Designing a minibinder against a DUF2384 domain-containing protein

The target is a DUF2384 domain-containing protein from Parvibium lacunae.

Target sequence: MRSSNLHQSMSDPIDMQEGTLMDAISILKNEYPGDEAWVNYLSVFADNLDAQDDKSQYLAVIPDKQLAAILAVKMGKNATIWFSSPCSALEKRTPKDVFENEPMGGRVLRTLLMRMPI

Starting binder: SREEREARRYIRKLRRYLRRLARHYVRGDLRPSEEELARLLEDFAEWKLGIRDERVIREFGREAARIVREEVRRLQ

In silico complex, binder last:
């Protein structure tokens, strides 16, 4: 399923000529409000984050401790499936694909999470 | 349409939630566009509400986004 994205990593120079076009992923990357804002966002969930008792199952799929923790709080058991599924706010790319393959993809996902309906 | 009516039923049940979401955006100075918010609310409909009908999901996202954006505007 994800093999259809091979051209993104190998042919990026041609895609960059469309740099005046702002897609949703570029918007989320550029509008990341910064690490201080991210830390403040996580603090809203501090009690729920501290209450998590089994983080290993999330980390097996979501290889970032803060993302795994916040997604477990927000999505519960659906967190890992969501991470691997097409996401409308990411133009039907998966959060996993964006995290692994998009330059500064973690920033994209942080912005997304801070804007997600709770 | 049927999809619009079904989406409005969900929205009616979630009015308090949508107003809380608007407050979240104002307090956090978060400014998604209406289009971005519609896409975020489509994901919410699918993953939190369990809606499977893609057309109902799309109508929910559109209408809920409009409502949230109106409420944000009212709060400012």
């Amino acid at each position: 399923m994800r093999s259809s994205n091979l051209h993104q990593s190998m042919s990026d120079p041609i895609d960059m000529q469309e740099g005046t076009l702002m897609d949703a992923i570029s918007i989320l990357k550029n509008e990341y409000p910064g690490d201080e804002a991210w830390v403040n966002y996580l603090s809203v969930f501090a009690d729920n984050l501290d209450a998590q008792d089994d983080k290993s199952q999330y980390l097996a799929v979501i290889p970032d401790k803060q993302l795994a923790a916040i997604l477990a709080v927000k999505m519960g058991k659906n967190a890992t499936i969501w991470f691997s599924s097409p996401c409308s706010a990411l133009e039907k790319r998966t959060p996993k694909d964006v995290f692994e393959n998009e330059p500064m993809g973690g920033r994209v996902l942080r912005t997304l999470l801070m804007r997600m309906p709770i | 349409s049927r999809e619009e009516r079904e989406a409005r039923r969900y929205i009616r049940k979630l009015r308090r939630y949508l107003r809380r979401l608007a407050r979240h955006y104002v307090r956090g100075d978060l400014r998604p566009s209406e289009e971005e918010l519609a896409r975020l609310l489509e994901d919410f409909a699918e993953w939190k509400l369990g809606i499977r009908d893609e057309r109902v999901i799309r109508e929910f996202g559109r209408e809920a986004a409009r409502i949230v954006r109106e409420e944000v505007r009212r709060l400012q």

All structures and binding outcomes here are computed predictions, not measurements.

1. The first round, L21K/P32A/R39E, is predicted to be damaging, so the starting design remains the incumbent. Binder L21 rests on target P117, P32 grazes target R115, and R39 lies against target S88 and A89. The variant cannot be placed reliably. A lysine facing a nonpolar proline ring is one plausible cause, though the charge reversal at 39 could also matter.

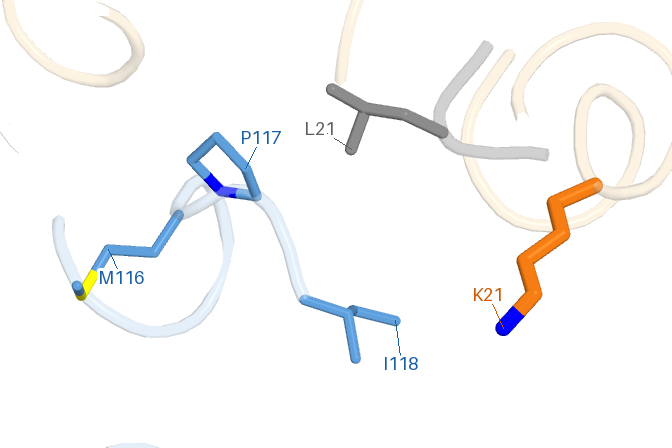
L21K laid onto the incumbent's pose near target M116, P117 and I118, with the old side chain gray, the new one orange and target residues blue. These views use one predicted model apiece and draw its polar contacts as dashes; some don't hold up in repeat predictions, and the text doesn't count them.

2. E36F/L40V/L41F, all in the binder's second helix, is also predicted to be damaging, and no dependable complex emerges. Phenylalanine cannot keep the salt bridge from binder E36 to target R115, and valine may be too short to cover target A89, R115 and P117 as L40 does. The effect of replacing L41, which touches target P117, cannot be separated out.

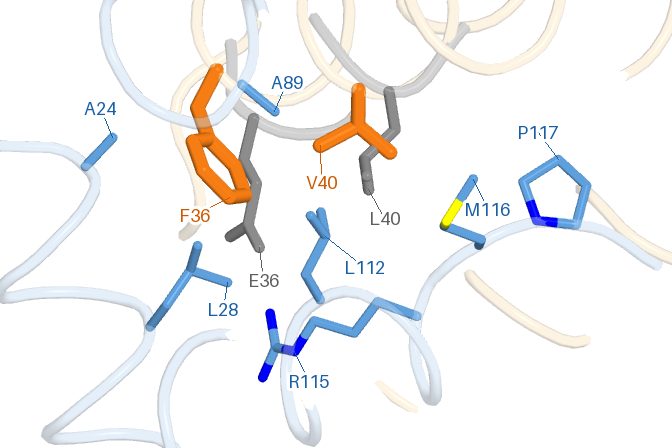
L40V and E36F with target A24, L28, A89, L112 and R115.

3. For E36K/R39K/L40W, the predicted effect is damaging and the binding mode unresolved. Binder E36 sits near the like charge of target E31, but lysine would trade its salt bridge with target R115 for probable repulsion. Tryptophan may crowd the space around target A89, while R39K preserves the charge.

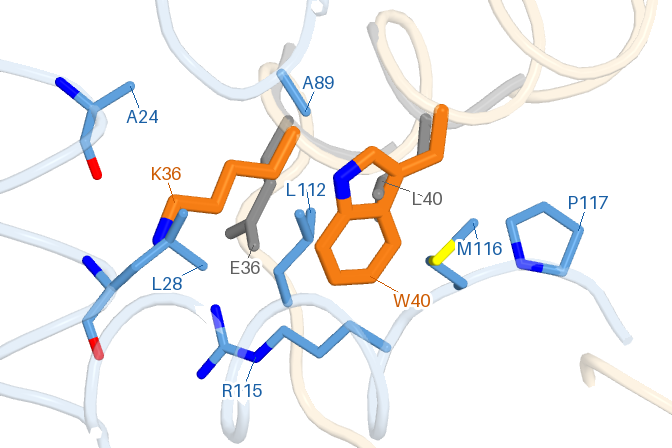
L40W and E36K laid onto the incumbent's pose, near target L28, A89, L112 and R115.

4. E36D/L41I/K48F is predicted to be damaging, leaving no trustworthy pose. Aspartate keeps the charge but may fall short of target R115, and isoleucine changes the shape facing target P117. Phenylalanine cannot supply the hydrogen bond from binder K48 to the backbone of target K74.

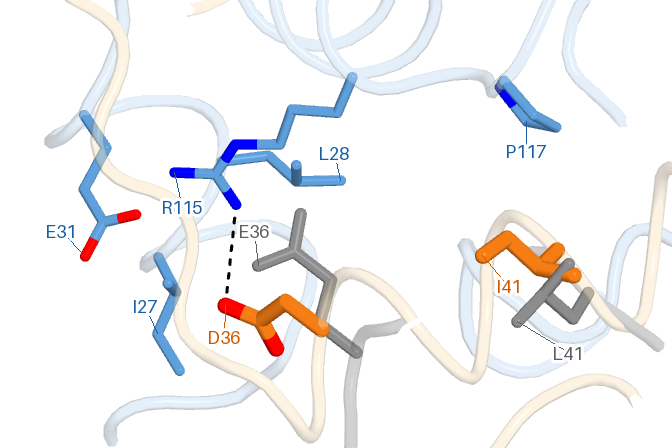
E36D and L41I with target I27, L28, E31, R115 and P117.

5. The prediction for L21M/L40G/K48P is damaging, with the binder's placement uncertain. Glycine removes the side chain covering target A89, R115 and P117, and proline cannot donate the hydrogen bond to target K74. Both also tend to destabilize helices, which may matter more than the milder L21M.

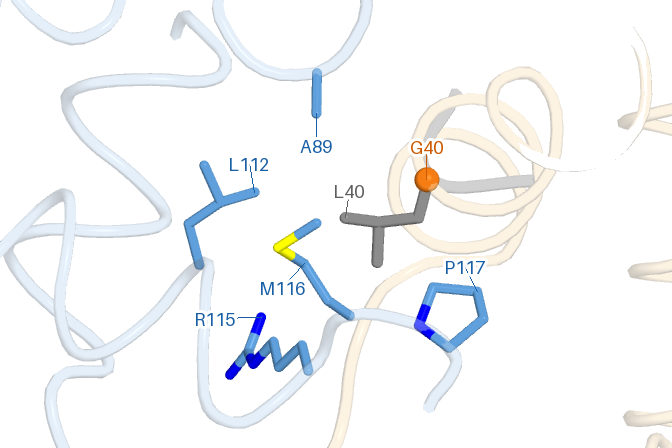
L40G laid onto the incumbent's pose, with target A89, L112, R115, M116 and P117.

6. A7V/H24Y/L41F is predicted to be strongly advantageous, and all three replacements enter the incumbent. Binder position 7 makes no steady target contact before or after. Y24 keeps histidine's hydrogen bond to the backbone of target M114, and F41 meets target P117 as leucine does. The larger rings may fill the interface better, but these unchanged contacts do not explain the gain. L41F also appears in round 2, which points suspicion at its companions there.

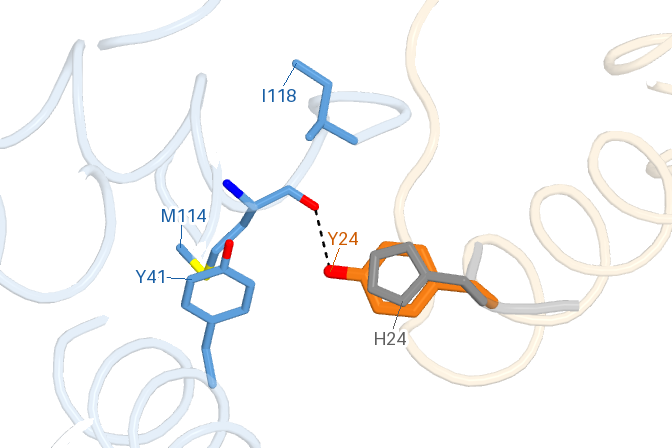
H24Y with target Y41, M114 and I118.

7. Adding Y17V/D29P/R39P is predicted to be advantageous, and this set is carried forward too. Binder position 17 moves its contact from target P117 to I118, while P39 retains the packing against target S88 and A89. In the binder's loop, where D29 has no steady partner, P29 reaches target P33. Binder L30 gains target P33 and M114, and Y24 gains target P117, although L40 and F41 leave that proline and D43 leaves target C87. A stiffer, better-seated loop may be the benefit, but no replacement is tested alone.

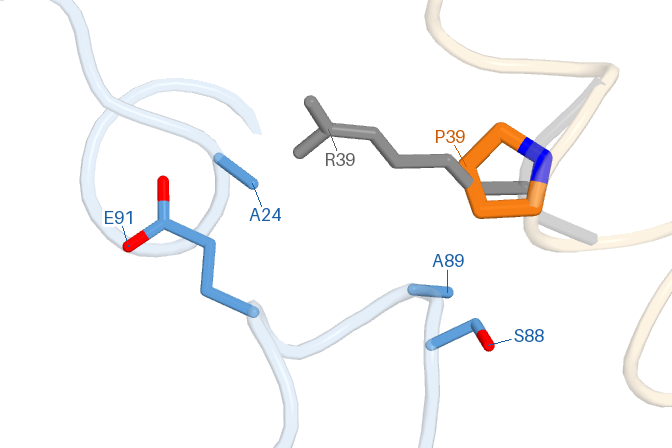
R39P with target A24, S88, A89 and E91.

8. Against this incumbent, Y24I/P32W/D43Y is predicted to be severely damaging, and no reliable pose is found. Isoleucine cannot reproduce the hydrogen bond from binder Y24 to target M114, and tyrosine may not fit where D43 bonds to target W82. P32W also puts a bulky, less constrained residue where the loop meets target R115.

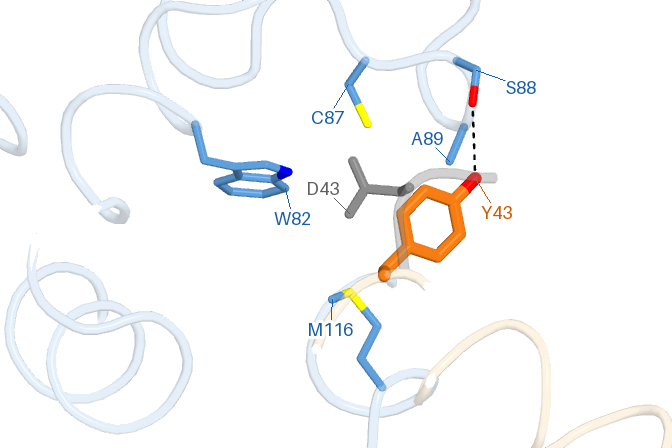
D43Y with target W82, C87, S88, A89 and M116.

9. V17I/L21Y/Y24D, along the first helix, is predicted to be highly damaging. The binder shifts: Y21 keeps the contact with target P117 and bonds to the backbone of target R115, but Y25 loses its own bond to that backbone. D24 has no steady partner, I17 only brushes target I118, and P29 leaves target P33. The new contacts, including a bond from binder D43 to target S88, apparently cannot repay these losses.

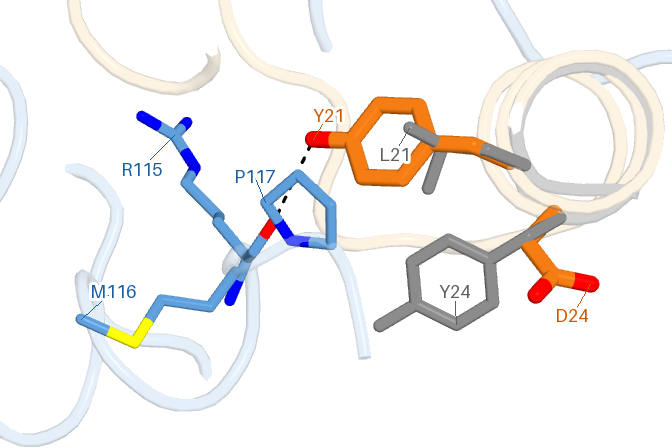
L21Y and Y24D near target R115, M116 and P117, with the old binder laid onto the new pose.

10. With Y24H/L30Q/R31M, the predicted result is severely damaging. Binder H24 still bonds to target M114 but lacks tyrosine's contact with target P117. Whereas L30 spans target E31, P33, M114 and R115, Q30 touches only target E31, and M31 loses the backbone hydrogen bond that R31 makes to that residue. Binder P29 and V17 lose their packing too. The loop seems to loosen, so the reversion at 24 cannot be blamed alone.

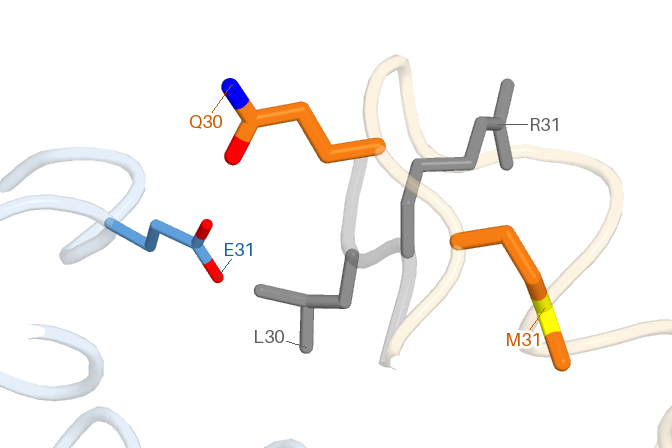
L30Q and R31M beside target E31, with the old binder laid onto the new pose.

11. R31K/L40Y/W47D is predicted to be heavily damaging and yields no credible complex. In the incumbent, W47 covers target M75, N78, I81, W82 and S85, a broad patch that a small, charged aspartate is unlikely to suit. Tyrosine may also overfill the site of L40 among target A89, L112, R115 and M116.

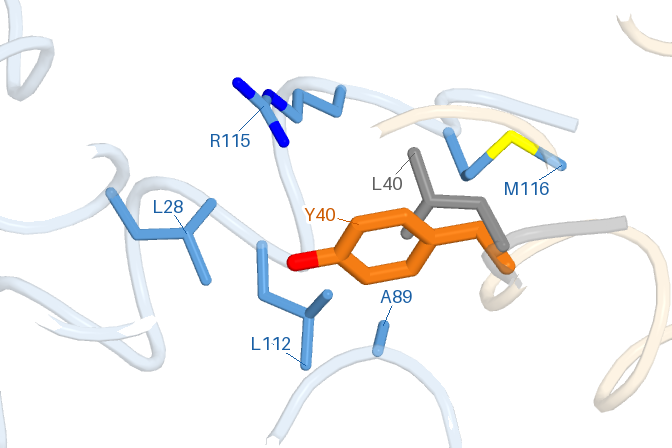
L40Y laid onto the incumbent's pose, with target L28, A89, L112, R115 and M116.

12. The replacements L40I/E42I/F44I are predicted to be very damaging, with the pose left undetermined. Isoleucine cannot keep the hydrogen bond from binder E42 to target S88, and it lacks the ring that F44 lays against target M116 and I118. Positions 40 and 44 stay hydrophobic, so shape may matter, as may the added beta branching within one helix.

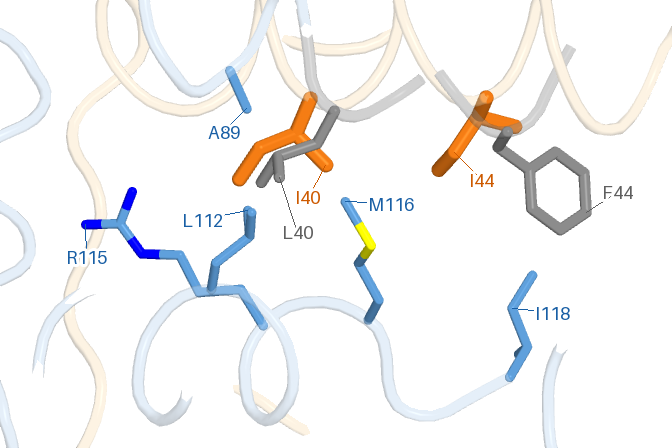
L40I and F44I with target A89, L112, R115, M116 and I118.

13. P39I/L40Y/F41Y is predicted to be severely damaging. No convincing arrangement emerges, but tyrosine at 40 again risks crowding, and F41Y brings a hydroxyl to a nonpolar contact with target M116. Position 39 meets target S88 and A89 as either arginine or proline, so isoleucine's role is hard to judge.

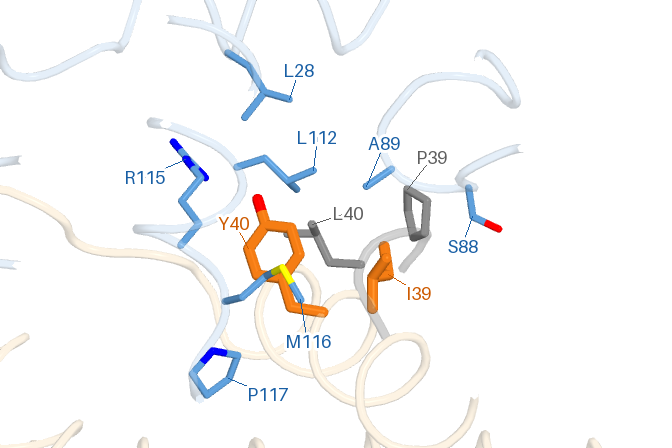
L40Y and P39I with target L28, S88, A89, L112 and M116.

14. For L30Y/R31Y/W47S, the prediction is strongly damaging and the binder has no well-defined position. Serine offers little of the surface that W47 spreads over the patch around target I81 and W82. The tyrosines may also disturb the loop's fit against target E31 and P33.

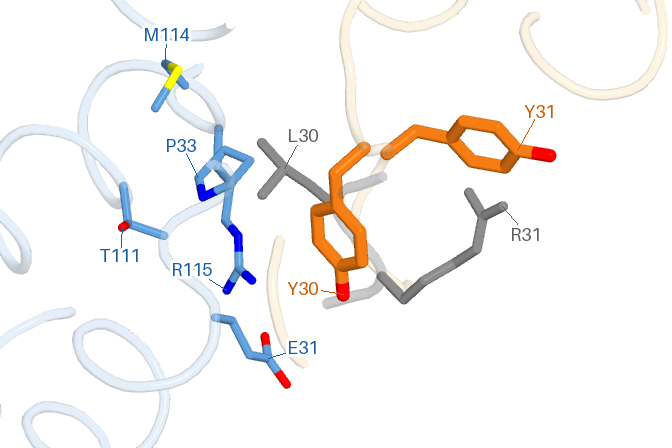
L30Y and R31Y with target E31, P33, T111, M114 and R115.

15. L21M/D43S/F44L is predicted to be highly damaging, again without a dependable pose. Methionine is more flexible than the leucine on target P117, serine may not reach target W82, and leucine offers target M116 and I118 less surface than phenylalanine. Several modest losses may be adding up.

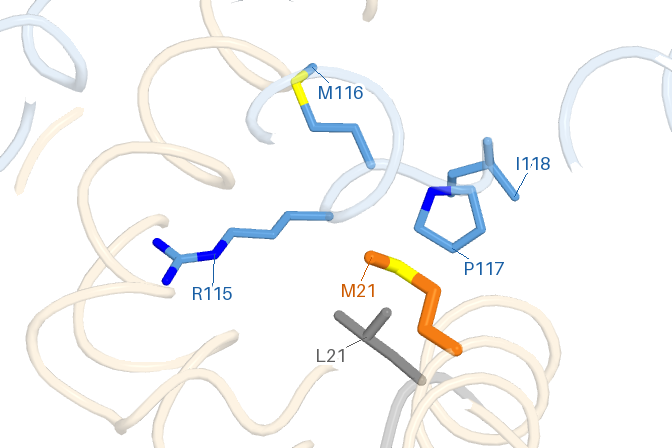
L21M with target R115, M116, P117 and I118.

16. L30E/L40I/F41E is predicted to be severely damaging, and the complex cannot be modelled reliably. The glutamates replace side chains that cover target P33, M114 and M116, where burying charge is probably costly. Binder E30 could also repel target E31, and L40I changes the branching beside target L112.

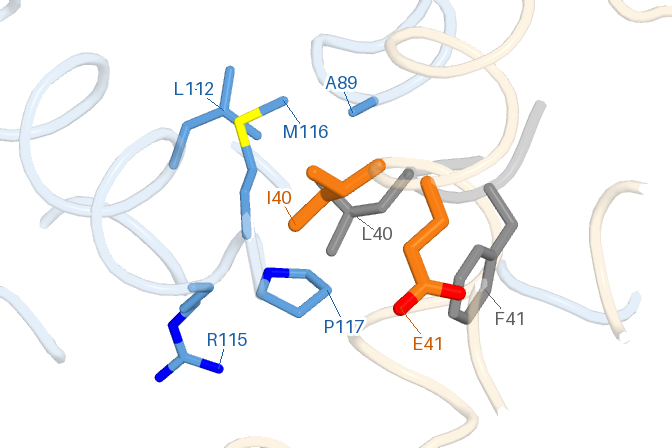
L40I and F41E with target A89, L112, R115, M116 and P117.

The best design is the incumbent from round 7. It carries A7V/Y17V/H24Y/D29P/R39P/L41F, which together are predicted to be strongly advantageous over the start, and its interface is modelled with confidence.

Final binder: SREEREVRRYIRKLRRVLRRLARYYVRGPLRPSEEELAPLFEDFAEWKLGIRDERVIREFGREAARIVREEVRRLQ

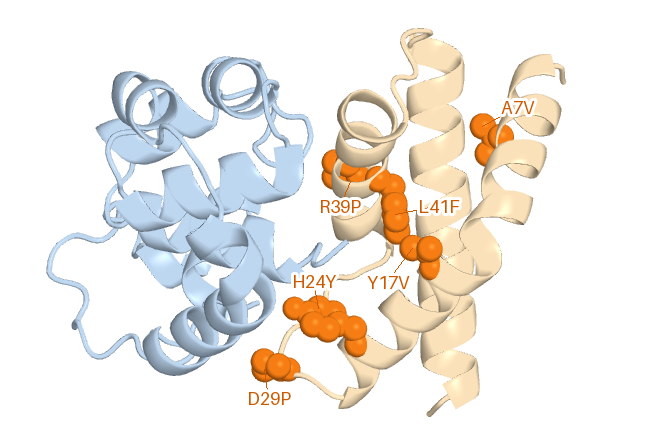
The whole final complex, with the target pale blue, the binder pale orange and the side chains that differ from the start as orange spheres.

The predictions favor a binder that surrounds the target's last residues, M114 to I118, with closely fitted nonpolar and aromatic side chains. Binder V17, L21, L40, F41 and F44 supply the packing, while Y24 and Y25 add hydrogen bonds to the target backbone. A large aromatic at binder position 47 suits the patch around target W82, and a loop with nonpolar P29 and L30 suits the surface around target P33. The favored polar pairings are binder E36 with target R115, E42 with target S88, D43 with target W82, and K48 with the backbone of target K74.

Because the replacements come in groups, preferences at single positions remain inferences. The most repeated is leucine at binder position 40, where every smaller, larger or beta-branched substitute tried belongs to a set predicted to be damaging. Positions 17 and 39 accept quite different side chains. Elsewhere on the binder, the predictions favor keeping glutamate at 36 and aspartate at 43, keeping the rings at 24, 44 and 47, and avoiding charged or polar replacements at 21, 30 and 41.